Mutational analysis of a minibinder against a tail terminator

The target was the tail terminator from Alkalilimnicola ehrlichii.

Target sequence: MHARAKIREAVAERLLLVQRVAGNVYETRLHALEGRELPGLTVATGNERSEQYTDDRDMRRELQVQVAVHVRGAHDFDREADSIAAEVESVLMTEPTLGGRLANFYLSETQPDYSGEGERRVGRLAMTFMATYYTYEDAPESIIPTEHEAD

Starting binder sequence: SNSSSSEEEIKEKIREALVKGDSEKALELLLELAKKHGMSSEEVREIYRKLYKAIQGKEEDIVEILEEILNQ

Modelled complex:
């Protein structure tokens, strides 16, 4: 529907290539991952900044894409989470245009979130990617494809 | 079946890619097939999970899974 939802879906689809999670990739979840969903990834969108880019009212949008790694609370859960995170980075950065949707895409922050220990014995590692894309102001559902001939 | 459908060719290529461990090719082909059937992103991910588990078990299950799901 909205272009940012299309980006979230495309990231989730790309993350199916993360072999260590065996296809356990989910979009925005109200409940924690559990059971057969672990190890797994969740993909959500965070804050987005939008500004008029040209006199033609092209909108430049800077979107937070949040990928969380979820692992069972085992002895070496942090090693497992880091191993999955490395694969997430590799998979996404091998094709950072996300099929020509993004003008820029990079990992901005990695934050372990083990403060919820004991809740369900699930370790969590949050990865925030910054994604830049363009739409026309009156067509927020349509991503303007990016082509950078200089680069 | 000896249908003239290019869809059967795509299903076979998905199976071949999964057996060879070429996940990127398999996913590319699965997304192409899913587009023809109007499948949601969540449905594609569910199919891929089933296919991934089938690779761990038996190769022939891959085509069977694709046929069952795509005939909805």

All structures and binding outcomes came from computed models of the complex, and none was measured.

1. After S23T+R49K, predicted binding deteriorated relative to the starting design, which served as the initial template. Binder Ser23, in helix 2, had hydrogen-bonded to target Gln19, while binder Arg49, in helix 3, had rested against target Gly23 and hydrogen-bonded to its backbone. Although the mutations preserved a hydroxyl and a positive charge, the variant could not be placed reliably on the target, leaving the cause unclear. The template was retained.

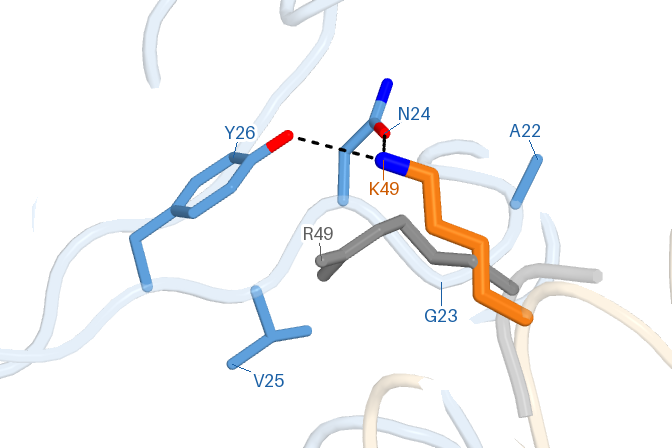
R49K near target Gly23 and Tyr26, with the old side chain in gray, the new one in orange and target residues in blue. These views use one predicted model apiece and draw its polar contacts as dashes; the text counts only contacts that most of the models share.

2. In the modelled complex, R49H+Y52H bound far less favorably than the template and was discarded. Both binder positions lay in helix 3 and faced a target loop, Arg49 meeting target Gly23, and Tyr52 touching target Ala22 and hydrogen-bonding to the Gln19 backbone. Histidine is shorter than either original residue and may have failed to reach the loop, but no dependable binding geometry emerged to confirm this.

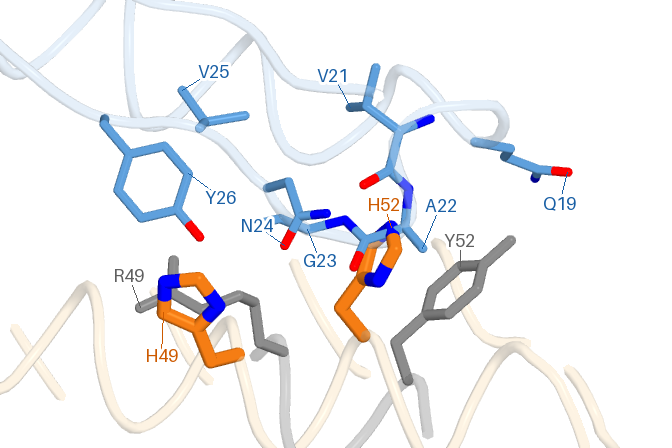
R49H+Y52H superimposed on the template's pose, near target Gln19, Ala22 and Gly23.

3. With L27F+Y52F, the binder was predicted to bind much worse, and the template stood. Binder Leu27, in helix 2, had packed against Leu16 and Leu17 of the target helix. A rigid aromatic ring may have fitted this hydrophobic patch poorly, while Y52F removed the hydroxyl available for bonding to the target backbone. The variant's placement was uncertain, and the two effects could not be separated.

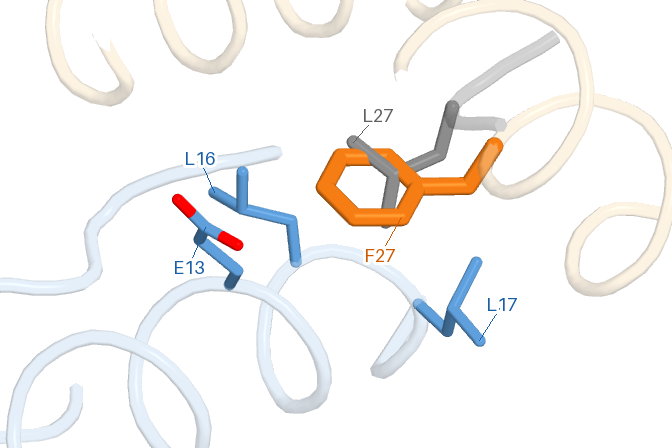
L27F beside target Glu13, Leu16 and Leu17.

4. For R49K+Y52F, predicted binding was essentially flat. Binder Lys49 still touched target Gly23, but hydrogen-bonded to target Tyr26 in place of the Gly23 backbone. Binder Phe52 gave up the backbone bond to target Gln19 and lay against Gln19 and Ala22. The new contacts plausibly offset those lost, and the template was not replaced. This tolerance suggested that S23T and L27F had been the more damaging mutations in variants 1 and 3.

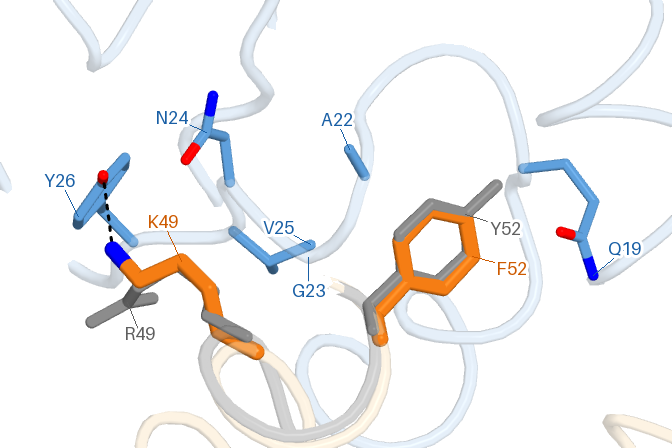
R49K+Y52F with target Gln19, Ala22, Gly23 and Tyr26.

5. Following S23D+I62V, computed binding declined, and neither mutation was kept. S23D put a negative charge where the binder's serine had hydrogen-bonded to target Gln19, whereas binder Ile62, in helix 4, had made no persistent target contact. The cost of partly burying a carboxylate, or altered packing within the binder, could have been responsible, but the model was too uncertain to distinguish them.

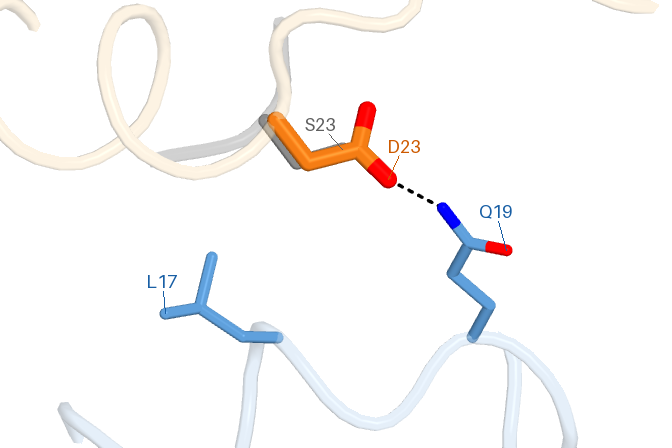
S23D near target Leu17 and Gln19.

6. In the models, Y48L+R49T bound much less favorably than the template and was dropped. In binder helix 3, Tyr48 had covered target Leu16 and Arg49 had reached the backbone of target Gly23. Leucine offers less surface than an aromatic ring, and threonine is much shorter than arginine, so both contacts may have suffered. No reliable arrangement of the complex was obtained.

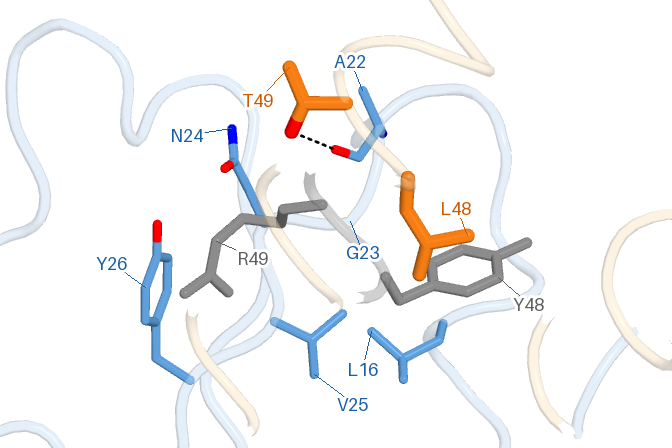
Y48L+R49T with target Leu16, Gly23 and Tyr26.

7. With S23D+R49I, the binder was expected to bind far worse, so the template was unchanged. Aspartate again replaced the binder serine that had bonded to target Gln19, and isoleucine had no side-chain donor to reproduce the bond from binder Arg49 to target Gly23. The larger decline than in variant 5 hinted at an added cost from R49I, although the new contacts could not be established.

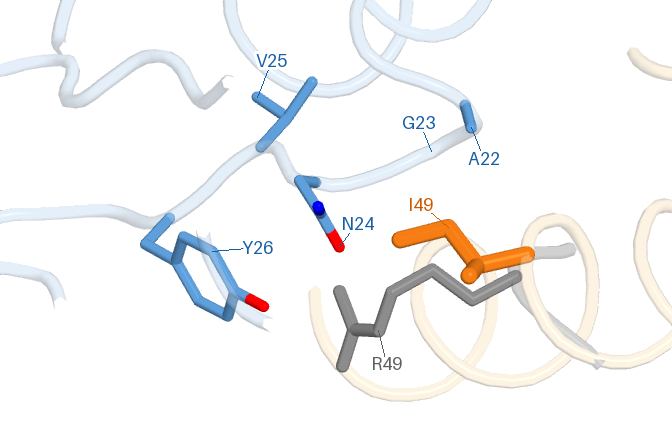
R49I overlaid on the template's pose, beside target Ala22 through Tyr26.

8. For E24D+L31V, predicted binding was down, and the pair was set aside. In binder helix 2, Glu24 had formed a salt bridge with target Arg14 and touched Leu17, while binder Leu31 had leaned on target Glu13. Each mutation preserved chemical character but shortened the side chain by a carbon. Reach may therefore have mattered at one or both sites, though the variant had no well-defined position on the target.

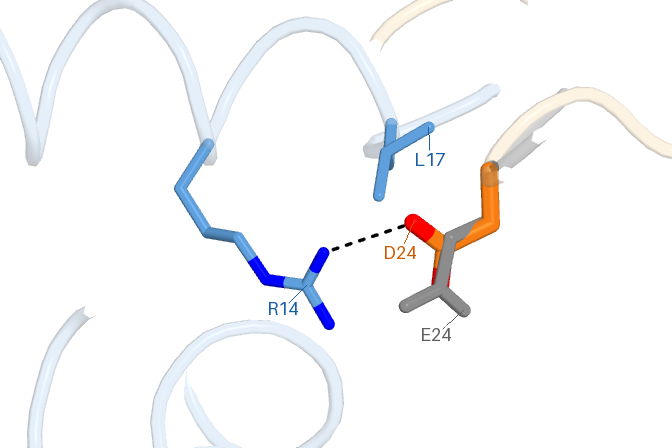
E24D with target Arg14 and Leu17.

9. After N2H+S23L, predicted binding improved, and this variant became the template. Binder Leu23 packed against target Gln19 where serine had hydrogen-bonded to it, and binder Tyr52 also lost its bond to the Gln19 backbone. Binder position 2, in a loop, had no lasting target contact before or after. Nonpolar packing may have been worth more than hydrogen bonds for which water competes, although S23L was not examined alone.

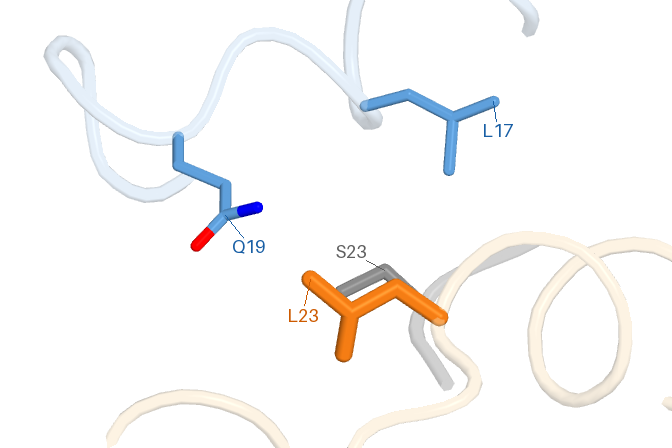
S23L beside target Leu17 and Gln19.

10. In the computed complex, R45W+R49N bound far less favorably than the new template and was rejected. Binder Arg45, in helix 3, had contacted target Ala12, Leu16, Val25 and Glu27, with a hydrogen bond to the Val25 backbone and a salt bridge to Glu27. The bulky indole may not have fitted there, and binder Asn49 may have fallen short of target Gly23. Without a trustworthy placement, both explanations remained tentative.

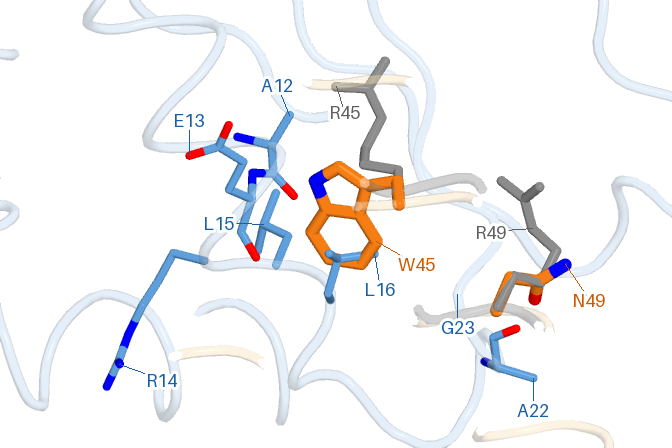
R45W+R49N superimposed on the template's pose, near target Ala12, Leu16 and Gly23.

11. With E24V alone, the binder was predicted to bind much worse. Binder Val24 still packed against target Leu17 but could not form the glutamate's salt bridge with target Arg14. As the only mutation, it tied the decline to this position and suggested that hydrophobic contact could not substitute for the charge pair. The template kept Glu24.

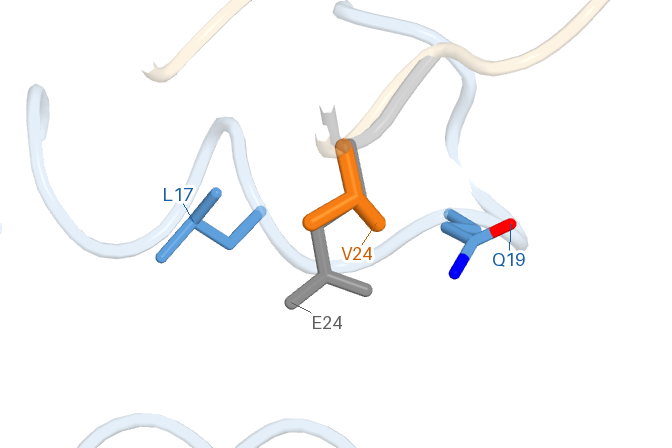
E24V near target Leu17 and Gln19, with the template laid onto the variant's pose.

12. For L23P+L27F, computed binding was sharply down, and the template stood. Binder Leu23 had contacted target Gln19, and binder Leu27 had contacted target Leu16 and Leu17. Proline offers less reach and constrains the backbone, which may have disturbed helix 2, while phenylalanine may again have crowded the target leucines. As in variant 3, the models did not settle on a credible complex.

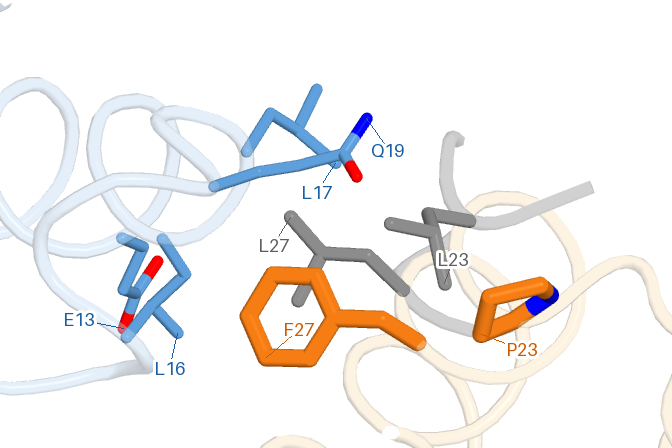
L23P+L27F overlaid on the template's pose, with target Leu16, Leu17 and Gln19.

13. Following Y48F+I55V, modelled binding improved, and both helix 3 mutations entered the template. Binder Phe48 lay against target Leu16 as tyrosine had, and binder position 55 made no consistent target contact in either form. A ring without a hydroxyl may have better suited the nonpolar leucine, but the unchanged contacts did not explain the gain or assign it to either mutation.

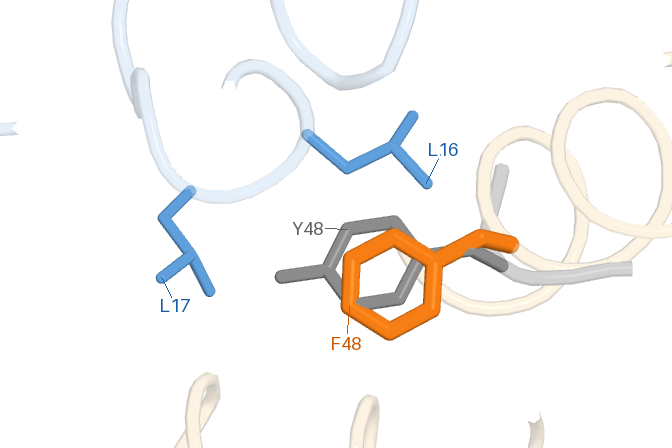
Y48F beside target Leu16 and Leu17.

14. In the models, E8R+R45I+Q56A bound more favorably than the template and replaced it. Binder Ile45 kept the packing against target Ala12 and Leu16, while giving up the arginine's contacts with target Val25 and Glu27, including the hydrogen bond and salt bridge. Binder positions 8, in helix 1, and 56, in helix 3, had no stable target contact before or after. A compact hydrophobic residue thus appeared sufficient at position 45, although the gain could have come from any of the three mutations.

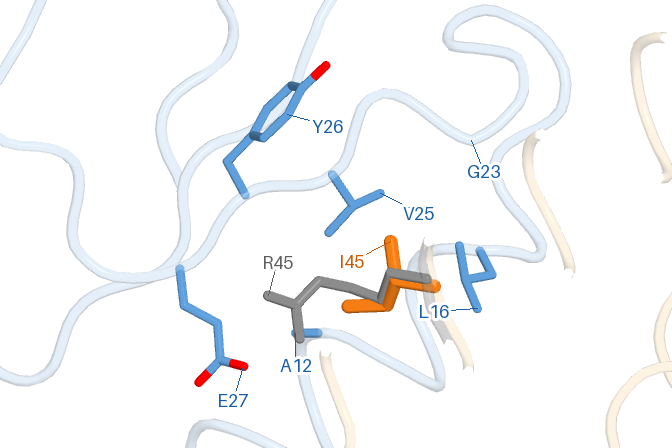
R45I with target Ala12, Leu16, Val25 and Glu27.

15. With E24L+Y52F, the binder was expected to bind far worse, and neither mutation was adopted. In this template, binder Tyr52 hydrogen-bonded to the backbone of target Leu16 and touched target Gln19, Ala22 and Gly23. The variant lacked both that tyrosine's hydroxyl and the carboxylate that had paired with target Arg14, and it could not be positioned with confidence. Variants 4 and 11 pointed to E24L as the likelier cause, though the hydroxyl might have mattered more with its new partner.

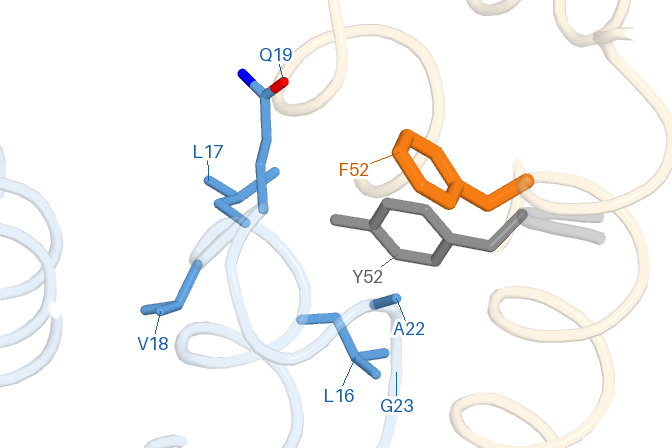
Y52F superimposed on the template's pose, near target Leu16, Gln19, Ala22 and Gly23.

16. For E24A+L27M, predicted binding fell steeply, and the template was retained. Alanine at binder position 24 could not pair with target Arg14 and offered little surface to target Leu17. Methionine replaced the branched binder leucine on target Leu16 and Leu17 with a more flexible chain. The binding geometry was unresolved, and because losing the glutamate could have sufficed, the effect of methionine remained unknown.

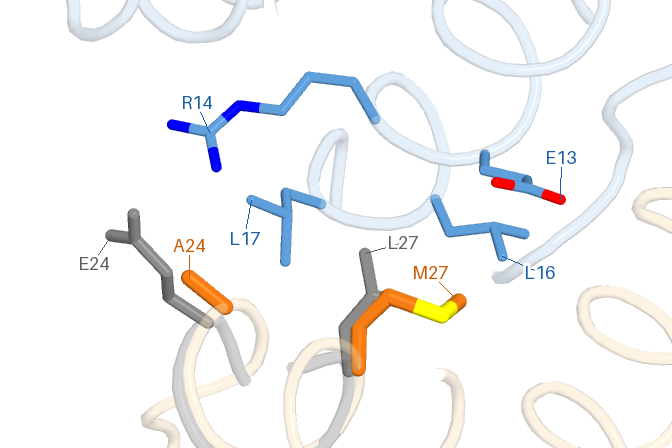
E24A+L27M overlaid on the template's pose, with target Arg14, Leu16 and Leu17.

17. After L27A+V44I, computed binding deteriorated greatly, and the variant was discarded. Binder Ala27 only grazed target Leu17, where leucine had packed against both Leu16 and Leu17. In binder helix 3, Ile44 pressed against target Glu13 and Leu16, whereas valine had merely brushed Leu16. Elsewhere, binder Leu31 gained contacts with target Arg14 and Leu17, and binder Lys35 formed a salt bridge with target Glu13, but binder Glu24 lost its hold on both Arg14 and Leu17. The interface appeared to have shifted, with the new contacts failing to compensate for those of binder Glu24 and Leu27.

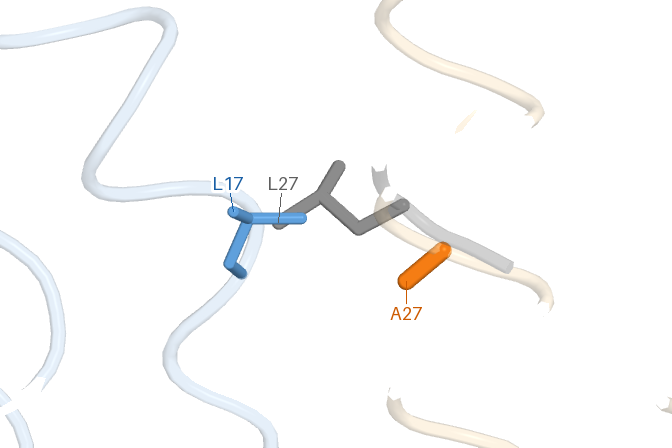
L27A near target Leu17, with the template laid onto the variant's pose.

18. In the modelled complex, L70F bound more favorably than the template and was carried forward. Binder position 70, in helix 4, made no sustained target contact as either leucine or phenylalanine. The larger side chain might have acted through the binder's own packing, but the interface contacts offered no explanation.

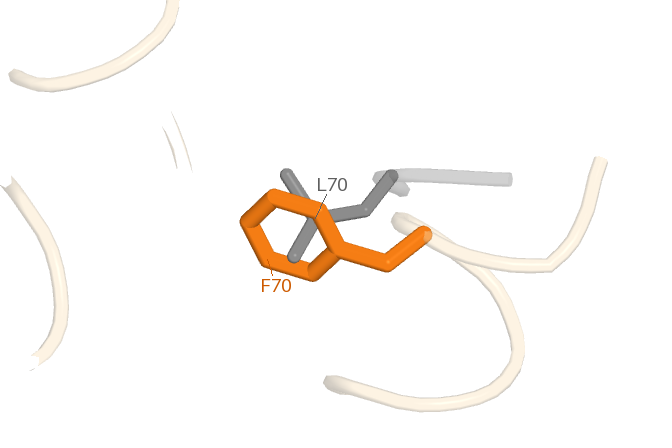
L70F in the binder, with no target residue near enough to be drawn.

Variant 18 was the best design overall and carried N2H+E8R+S23L+R45I+Y48F+I55V+Q56A+L70F. Its predicted binding was far better than that of the starting design, and its interface was modelled with confidence.

Final binder sequence: SHSSSSEREIKEKIREALVKGDLEKALELLLELAKKHGMSSEEVIEIFRKLYKAVAGKEEDIVEILEEIFNQ

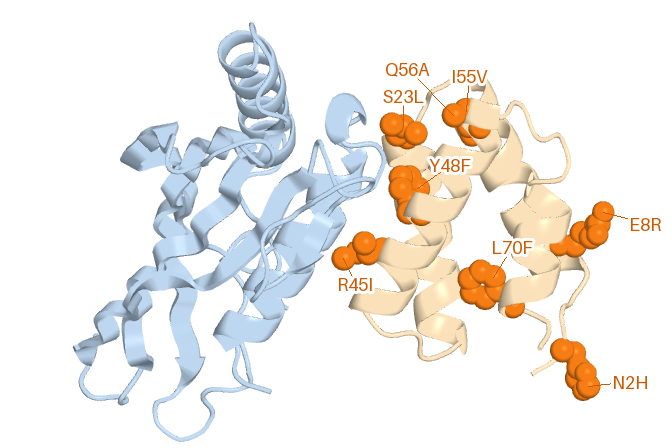
The whole final complex, with the target in pale blue, the binder in pale orange and side chains that differ from the start as orange spheres.

Taken together, the predictions favored a binder whose helices 2 and 3 covered target Ala12, Leu16 and Leu17 with well-fitted nonpolar side chains: leucine at binder position 27, a compact residue such as isoleucine at 45 and an aromatic ring at 48. Beside this patch, they favored binder Leu23 against target Gln19 and, most clearly, binder Glu24 paired with target Arg14. Binder Leu31 and Ser41 contacted target Glu13, the serine through a hydrogen bond, although Ser41 was never varied. Along the target loop around Ala22 and Gly23, the models preferred a long, basic hydrogen-bond donor at binder position 49 and a large aromatic residue at 52, with lysine and phenylalanine together performing comparably to arginine and tyrosine in the starting design.

The predictions disfavored removing the charge of binder Glu24. They also disfavored variants carrying aspartate at binder position 24; threonine, aspartate or proline at 23; phenylalanine, methionine or alanine at 27; tryptophan at 45; histidine at 52; or smaller side chains at 31, 48 and 49, apart from Phe48 and Lys49. These mutations were examined only in combinations, so the case against each was less certain than the case for preserving the salt bridge to target Arg14.